Target, an RNA-binding protein from Sulfolobaceae: MSLRTKGIDAYGHMGWFTVHCRICNRSLRIGIDVVYKCPKCEKKYNAYFCEADKRTLKGKCPYCGSDLVPVI

Starting nanobody (VHH): QVQLVESGGGLVQAGGSLRLSCAASGSVSSIVFIGWYRQAPGKERELVAAIRSEDGTEYYADSVKGRFTISRDNAKNTVYLQMNSLKPEDTAVYYCAALSYDSPYNYWGQGTQVTVSS

Predicted structure:
């Protein structure tokens, strides 16, 4: 049994379970999947990225060019 | 708002080439990032290649590096994907898509089918 239950799909519980990759729209579970974000663009553009697209983007935010950082 | 229209798909023999076109219209000056995605039956959509508008940086998925080339013609607001050395695993619906500074939504074209026969 993982330390996390299945993700919560309810409004108001977002952010610690599921976000969507800005590039491919894949669902990403915080704390389960490897997720990156742009610290500057996170809130304005929901700038979360999967590992594959973070690699393709060379670790840079497509909006502002800042380094993408892991979501912990 | 941005509209994207793809063209150039079709049936091609393995080892062959195709060029896809994506014509952008509307608020094209607000495009941040524009490129090509593909989705094969039963698979998730994946990024193939893209260009960042501000500095022209090109991005390629590892599976297409050395075979596909993205380019743009700013006078026509059109992005191209030159696909060489095509393989059956390149068979998919290819979508043009863009991120924009003026919307939290991605813009998507309708898709164009590429089929590579062995």
């Amino acid at each position: 049994m993982s330390l996390r239950t299945k993700g919560i799909d309810a409004y108001g519980h977002m952010g610690w379970f599921t976000v969507h990759c800005r590039i491919c729209n894949r669902s990403l579970r915080i704390g389960i999947d490897v997720v990156y974000k742009c610290p500057k663009c996170e809130k304005k553009y929901n700038a979360y990225f999967c590992e594959a697209d973070k690699r393709t983007l060379k670790g840079k935010c497509p909006y502002c060019g800042s380094d993408l950082v892991p979501v912990i | 708002q941005v509209q994207l229209v793809e063209s150039g798909g079709g049936l091609v023999q393995a080892g062959g080439s195709l060029r896809l076109s994506c014509a952008a219209s509307g608020s094209v000056s607000s495009i941040v990032f524009i490129g090509w995605y593909r989705q094969a039956p039963g698979k998730e959509r994946e990024l193939v290649a893209a260009i960042r508008s501000e500095d022209g940086t090109e991005y390629y998925a590892d599976s297409v590096k050395g075979r596909f080339t993205i380019s743009r013609d700013n006078a026509k607001n059109t992005v191209y994907l030159q696909m060489n050395s095509l393989k059956p695993e390149d068979t998919a619906v290819y979508y043009c898509a863009a991120l924009s500074y003026d919307s939290p939504y991605n813009y998507w074209g309708q898709g164009t089918q590429v089929t590579v026969s062995s």

The site on the target combines helical residues, including Tyr45, Arg55, Thr56 and Leu57, with loop residues, including Arg22, Ile23, Lys58 and the stretch from Lys60 to Gly65. The nanobody meets it with its three binding loops (CDR1, CDR2 and CDR3) and part of its framework.

Numbering is sequential along each chain, and every mutation is in the binder. All structures and binding effects here come from computation rather than measurement. Each design is compared with the running best, initially the starting nanobody.

## Design 1

What does Y59L in CDR2 do to binding?

Prediction: Predicted affinity falls sharply, and the starting design stays. Binder Tyr59 rests against target Thr56 and Leu57, whereas the leucine variant has no reliable pose. The smaller side chain may cover this patch poorly in this sequence.

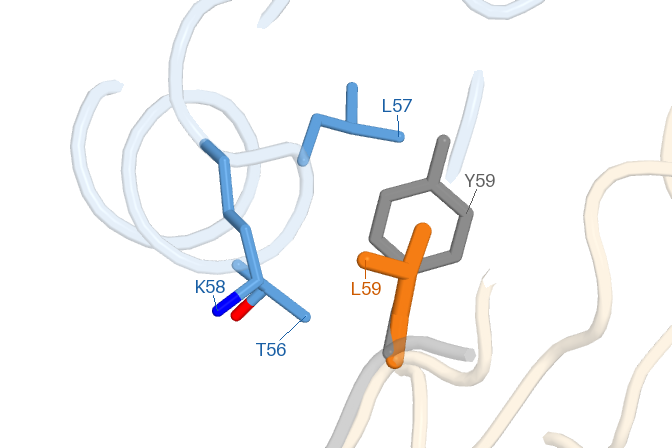
Y59L beside target Thr56, Leu57 and Lys58, with the old side chain gray, the new one orange and target residues blue. The close-ups each come from a single predicted structure, whose polar contacts are dashed; the description keeps to bonds found in a majority of the models.

## Design 2

How does N106T in CDR3 fare?

Prediction: It is predicted to bind better and becomes the running best. Like the asparagine, binder Thr106 hydrogen-bonds to target Arg22, including its backbone, and binder Leu99 now lies against that arginine too. The branched threonine may steady the loop while preserving its polar contacts.

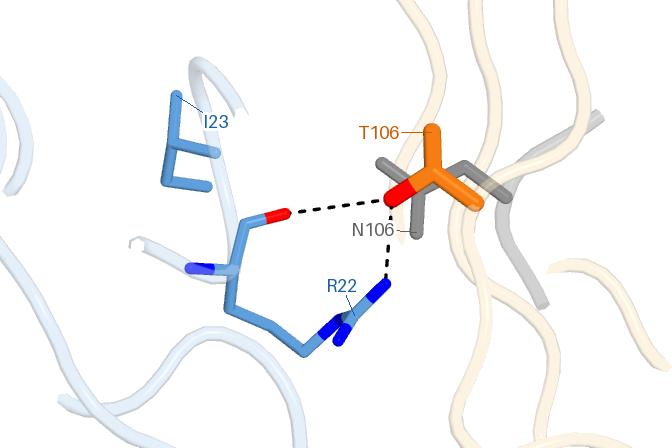
N106T with target Arg22 and Ile23.

## Design 3

What happens when Y59L is made with binder Thr106 in place?

Prediction: The design is far inferior by the score and is dropped. Replacing the ring that covers target Thr56 and Leu57 again leaves the pose uncertain, so the CDR3 mutation does not compensate.

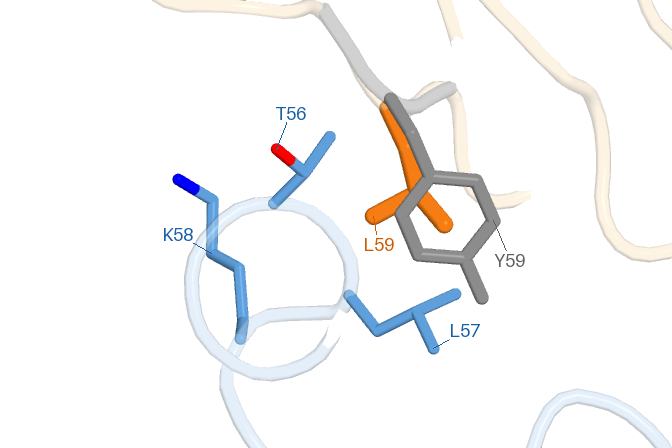
Y59L with target Thr56, Leu57 and Lys58.

## Design 4

What follows from F33L in CDR1 with Y105D in CDR3?

Prediction: Predicted affinity increases, and both mutations carry forward. Binder Phe33 spans target Ile23, Leu57 and Pro62, while Leu33 keeps only Pro62, which binder Val32 now also contacts. Binder Tyr105 only grazes target Arg22, but Asp105 makes a backbone hydrogen bond to it, and its negative charge may suit that positive neighbor.

Meanwhile, binder Arg52 loses a hydrogen bond to the backbone of target Tyr63, and binder Leu99 leaves target Pro62. Neither mutation can be credited separately.

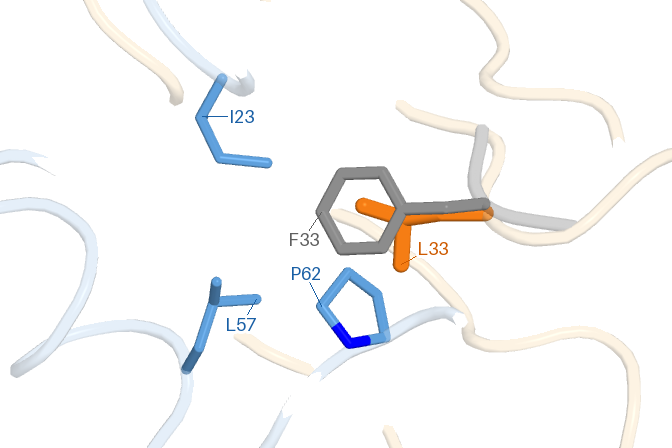
F33L with target Ile23, Leu57 and Pro62.

## Design 5

What is the effect of L33D in CDR1?

Prediction: The design is predicted to bind much worse, so leucine stays. Binder Leu33 sits against target Pro62, and with aspartate no dependable pose emerges. Burying a charge against a nonpolar ring is probably costly.

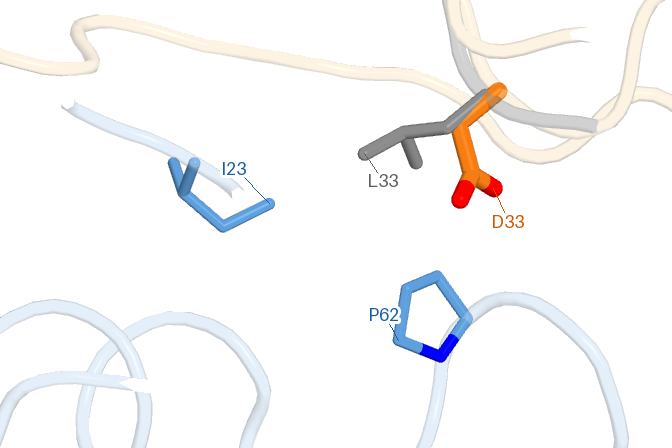
L33D, laid onto the earlier design's pose, with target Ile23 and Pro62.

## Design 6

How do E54I and Y59L in CDR2 combine with S103T in CDR3?

Prediction: Predicted affinity rises, making this the running best. Binder Glu54 hardly reaches target Tyr63, whereas Ile54 makes nonpolar contact with target Cys64. Binder Leu59 covers target Leu57 and Lys58 in place of Thr56 and Leu57, and binder Thr103 stays peripheral. Binder Arg52 moves its hydrogen bond from the backbone of target Pro62 to that of Leu57 and settles against Lys60.

Y59L alone is heavily penalized in earlier sequences, so its effect appears to depend on context, perhaps on this rearrangement of CDR2 contacts.

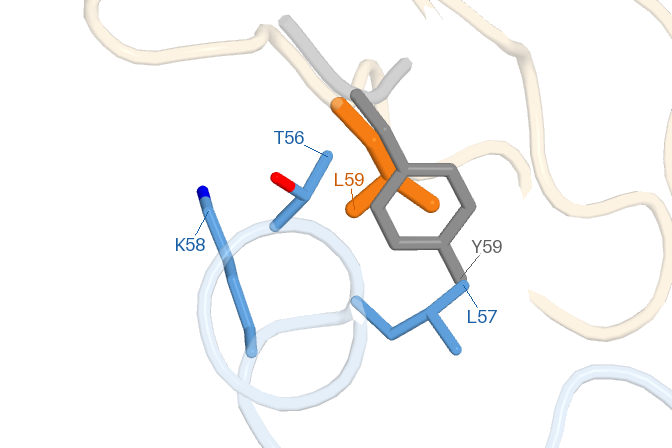
Y59L with target Thr56, Leu57 and Lys58.

## Design 7

Where does Y101S in CDR3 leave the design?

Prediction: Predicted affinity is about unchanged, and the running best stands. Serine loses the packing and hydrogen bond of binder Tyr101 with target Tyr63, but keeps its backbone hydrogen bond to target Tyr45. Binder Leu99 regains target Pro62. The ring seems dispensable.

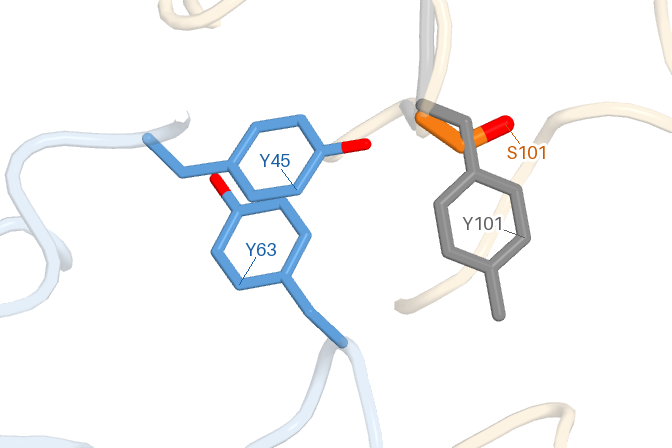
Y101S with target Tyr45 and Tyr63.

## Design 8

What comes of L33K, I54V and S100Y, one in each CDR?

Prediction: Predicted affinity decreases greatly, and none is kept. The pose is too uncertain to assign new contacts. Lysine brings charge to the position facing target Pro62, valine shortens the side chain touching target Cys64, and tyrosine adds bulk near target Tyr45 and Tyr63. Any of these could contribute.

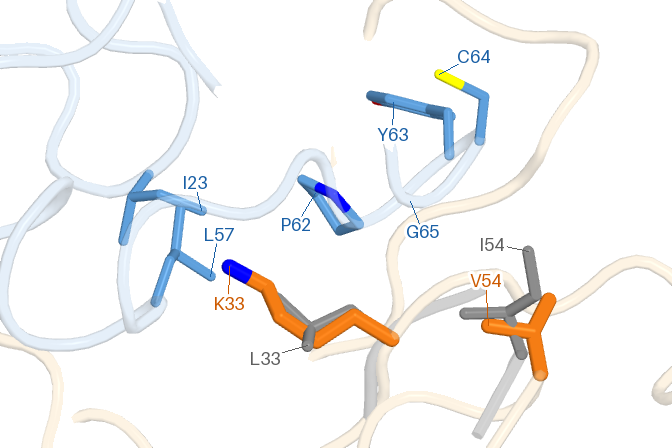
L33K and I54V, laid onto the earlier design's pose, with target residues including Pro62, Tyr63 and Cys64.

## Design 9

How does CDR2 respond to I54R with L59W?

Prediction: This pair is predicted to bind far worse and is discarded. Binder Arg54 gives up target Cys64 and only brushes Gly65, while binder Trp59 trades target Leu57 and Lys58 for Thr56. Binder Arg52 loses target Leu57 and Lys60, and the salt bridge from framework Asp62 to target Arg55 breaks. The larger side chains may displace the loop.

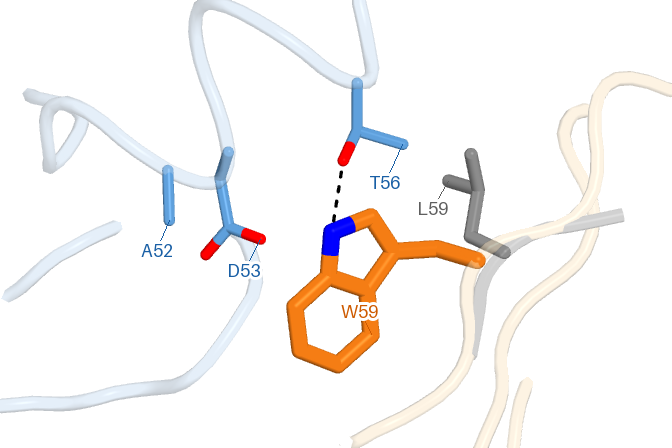
L59W, with the old binder laid onto the new pose, near target Ala52, Asp53 and Thr56.

## Design 10

What if L33F and T106N restore the starting residues in CDR1 and CDR3?

Prediction: Predicted affinity falls steeply, so both are rejected. Binder Phe33 adds target Ile23 and Leu57 to its Pro62 contact, binder Leu99 regains that proline, and binder Asn106 still hydrogen-bonds to target Arg22. However, binder Val32 loses target Pro62, and binder Tyr101 stops packing against target Tyr63. The ring may crowd its neighbors, though the asparagine could share responsibility.

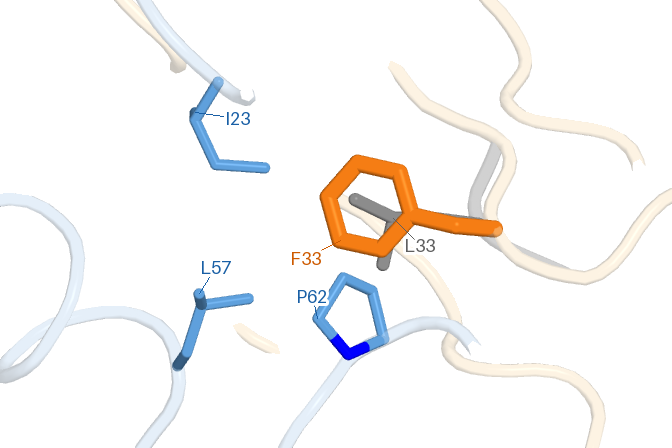
L33F with target Ile23, Leu57 and Pro62.

## Design 11

What about restoring D105Y and T106N together in CDR3?

Prediction: The result is much inferior by the score and is set aside. Binder Asp105 and Thr106 each hydrogen-bond to target Arg22, while their replacements merely skim it. Binder Leu47 gains contact with target Thr56, apparently too little to offset the looser hold on the arginine.

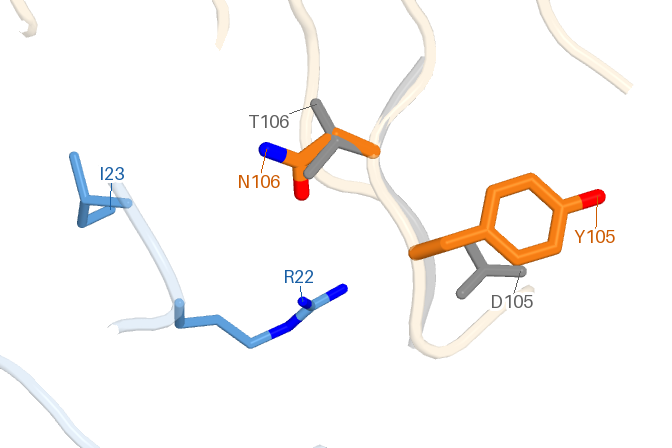
T106N and D105Y with target Arg22 and Ile23.

## Design 12

How do Y101D, T103D and T106S in CDR3 affect binding?

Prediction: Predicted affinity decreases sharply, leaving the running best in place. The pose shifts. Binder Asp101 touches target Tyr45 without the backbone hydrogen bond and loses Tyr63, while binder Asp103 has no lasting contact. Binder positions 105 and 106 lose their hydrogen bonds to target Arg22, and the salt bridge to target Arg55 disappears. Acidic residues clustered with binder Asp105 may distort the loop.

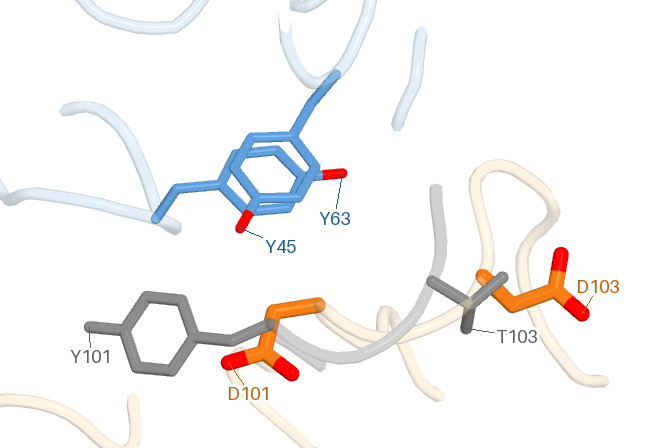
Y101D and T103D with target Tyr45 and Tyr63.

## Design 13

What does Y101R in CDR3 change?

Prediction: The design is predicted to bind about as well, and tyrosine stays. Like serine, arginine loses target Tyr63 but retains the backbone hydrogen bond to target Tyr45. That such different side chains are tolerated suggests that the main chain matters most here.

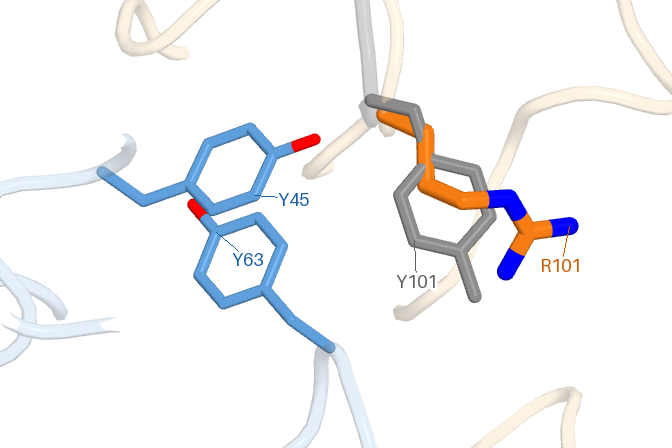
Y101R with target Tyr45 and Tyr63.

## Design 14

What is the outcome of R52W in CDR2?

Prediction: Predicted affinity falls a long way, so arginine remains. Binder Trp52 contacts target Leu57, Cys61 and Pro62 and hydrogen-bonds to the Pro62 backbone, replacing the arginine's bond to Leu57 and packing against Lys60. Elsewhere, binder Ile54 loses target Cys64, binder Leu59 loses target Lys58, and the salt bridge to target Arg55 breaks. The rigid ring seems to fit at its neighbors' expense.

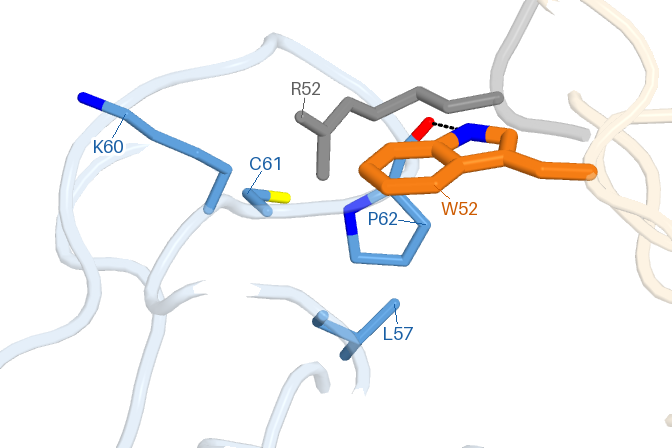
R52W with target Leu57, Lys60, Cys61 and Pro62.

## Design 15

How does V32Y in CDR1 fare alongside R52Q in CDR2?

Prediction: The design is predicted to bind much worse and is not retained. No convincing pose is found. Tyrosine may be too large where binder Val32 meets target Pro62 and Tyr63, or glutamine too short to reach the backbone of target Leu57 as binder Arg52 does.

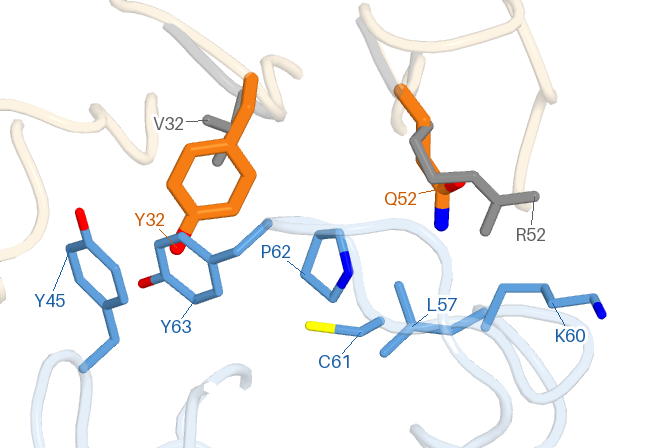
R52Q and V32Y, laid onto the earlier design's pose, with target residues including Leu57, Lys60, Pro62 and Tyr63.

## Design 16

What happens with L33F in CDR1 and P104D in CDR3?

Prediction: Predicted affinity decreases substantially, and neither carries forward. Binder Asp104 keeps the proline's backbone hydrogen bond to target Arg22 and its contact with Tyr45. Binder Phe33 regains target Ile23 and Leu57, but binder Val32 and Tyr101 again lose packing against target Pro62 and Tyr63, respectively. This recurrence points toward the phenylalanine, although losing proline's rigidity could also matter.

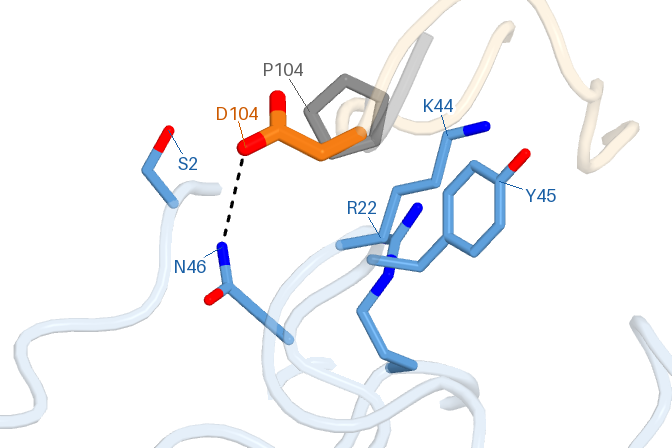
P104D with target residues including Arg22, Lys44, Tyr45 and Asn46.

## Design 17

How do L33M, L59M and D105S, spread across the CDRs, compare?

Prediction: The design is inferior by the score, so the running best holds. Binder Met33 keeps target Pro62, binder Ser105 keeps the backbone hydrogen bond to target Arg22, and binder Met59 exchanges target Lys58 for Thr56. Binder Glu58 gains a backbone hydrogen bond to target Lys58, while binder Tyr101 loses packing against target Tyr63. These mixed changes do not clearly explain the decline.

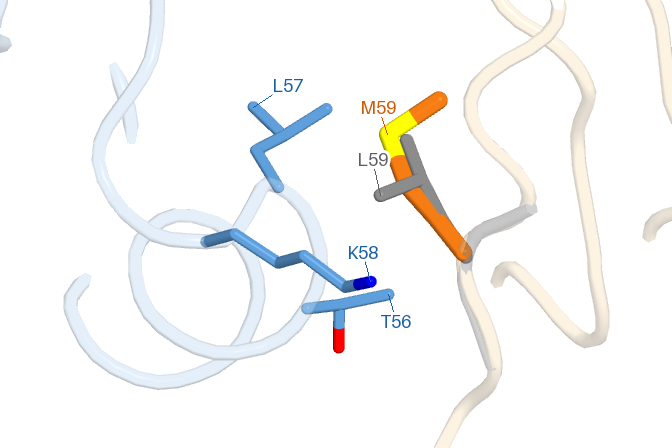
L59M with target Thr56, Leu57 and Lys58.

## Design 18

What results from V32A, R52E and S100G, one per CDR?

Prediction: Predicted affinity falls markedly, and the mutations are dropped. Binder Ala32 keeps target Tyr63 but loses Pro62, and binder Gly100 remains marginal. Binder Glu52 scarcely meets target Leu57 and Pro62. A carboxylate cannot donate the arginine's hydrogen bond to the target backbone, a plausible part of the loss.

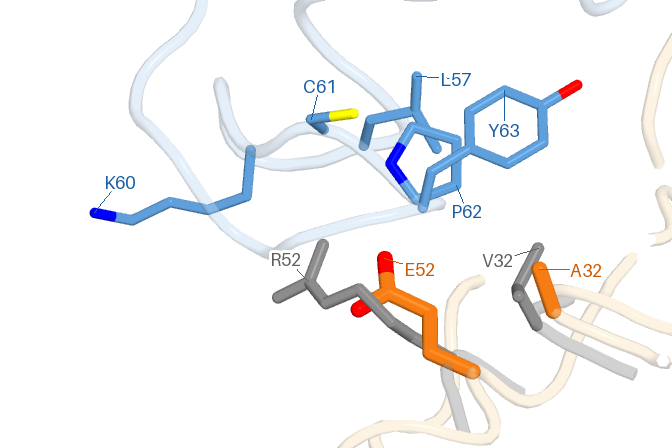
R52E and V32A with target residues including Leu57, Lys60, Pro62 and Tyr63.

## What the target wants

The overall best is Design 6, which carries F33L, E54I, Y59L, S103T, Y105D and N106T. It has a confidently modelled interface and is predicted to bind far better than the start.

Final sequence: QVQLVESGGGLVQAGGSLRLSCAASGSVSSIVLIGWYRQAPGKERELVAAIRSIDGTELYADSVKGRFTISRDNAKNTVYLQMNSLKPEDTAVYYCAALSYDTPDTYWGQGTQVTVSS

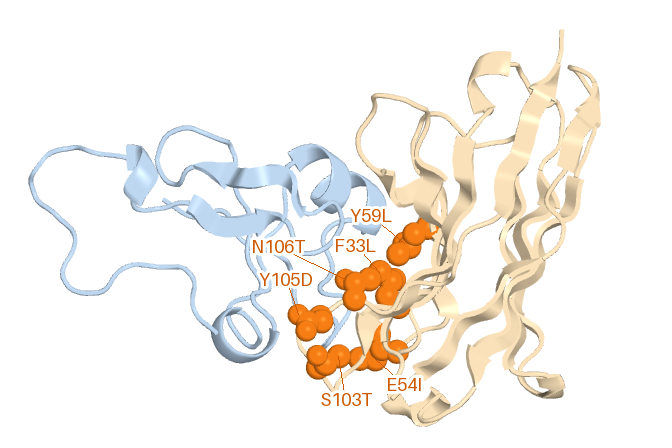
The final complex, with the target pale blue, the binder pale orange and side chains that differ from the start as orange spheres.

The predictions favor compact nonpolar side chains around target Pro62, Tyr63 and Cys64, supplied by binder Val32, Leu33, Ile54 and Leu99. Binder Arg52 offers a long, flexible hydrogen-bond donor to the backbone of target Leu57. Leucine suits binder position 59 only in the final context. In the framework, Tyr37 and Leu47 hold target Ile23 and Asp62 pairs with target Arg55, though none is tested by mutation.

In CDR3, the predictions favor hydrogen bonds to target Arg22 from Thr106 and the backbones of Pro104 and Asp105. Binder position 101 accepts tyrosine, serine or arginine, each keeping the backbone bond to target Tyr45.

The changes to avoid, by these predictions, are charge at binder position 33 and tryptophan at 52. With less certainty, because they come in combinations, so are phenylalanine at 33, other replacements of Arg52, larger residues at 54 and 59, and further acidic residues in CDR3.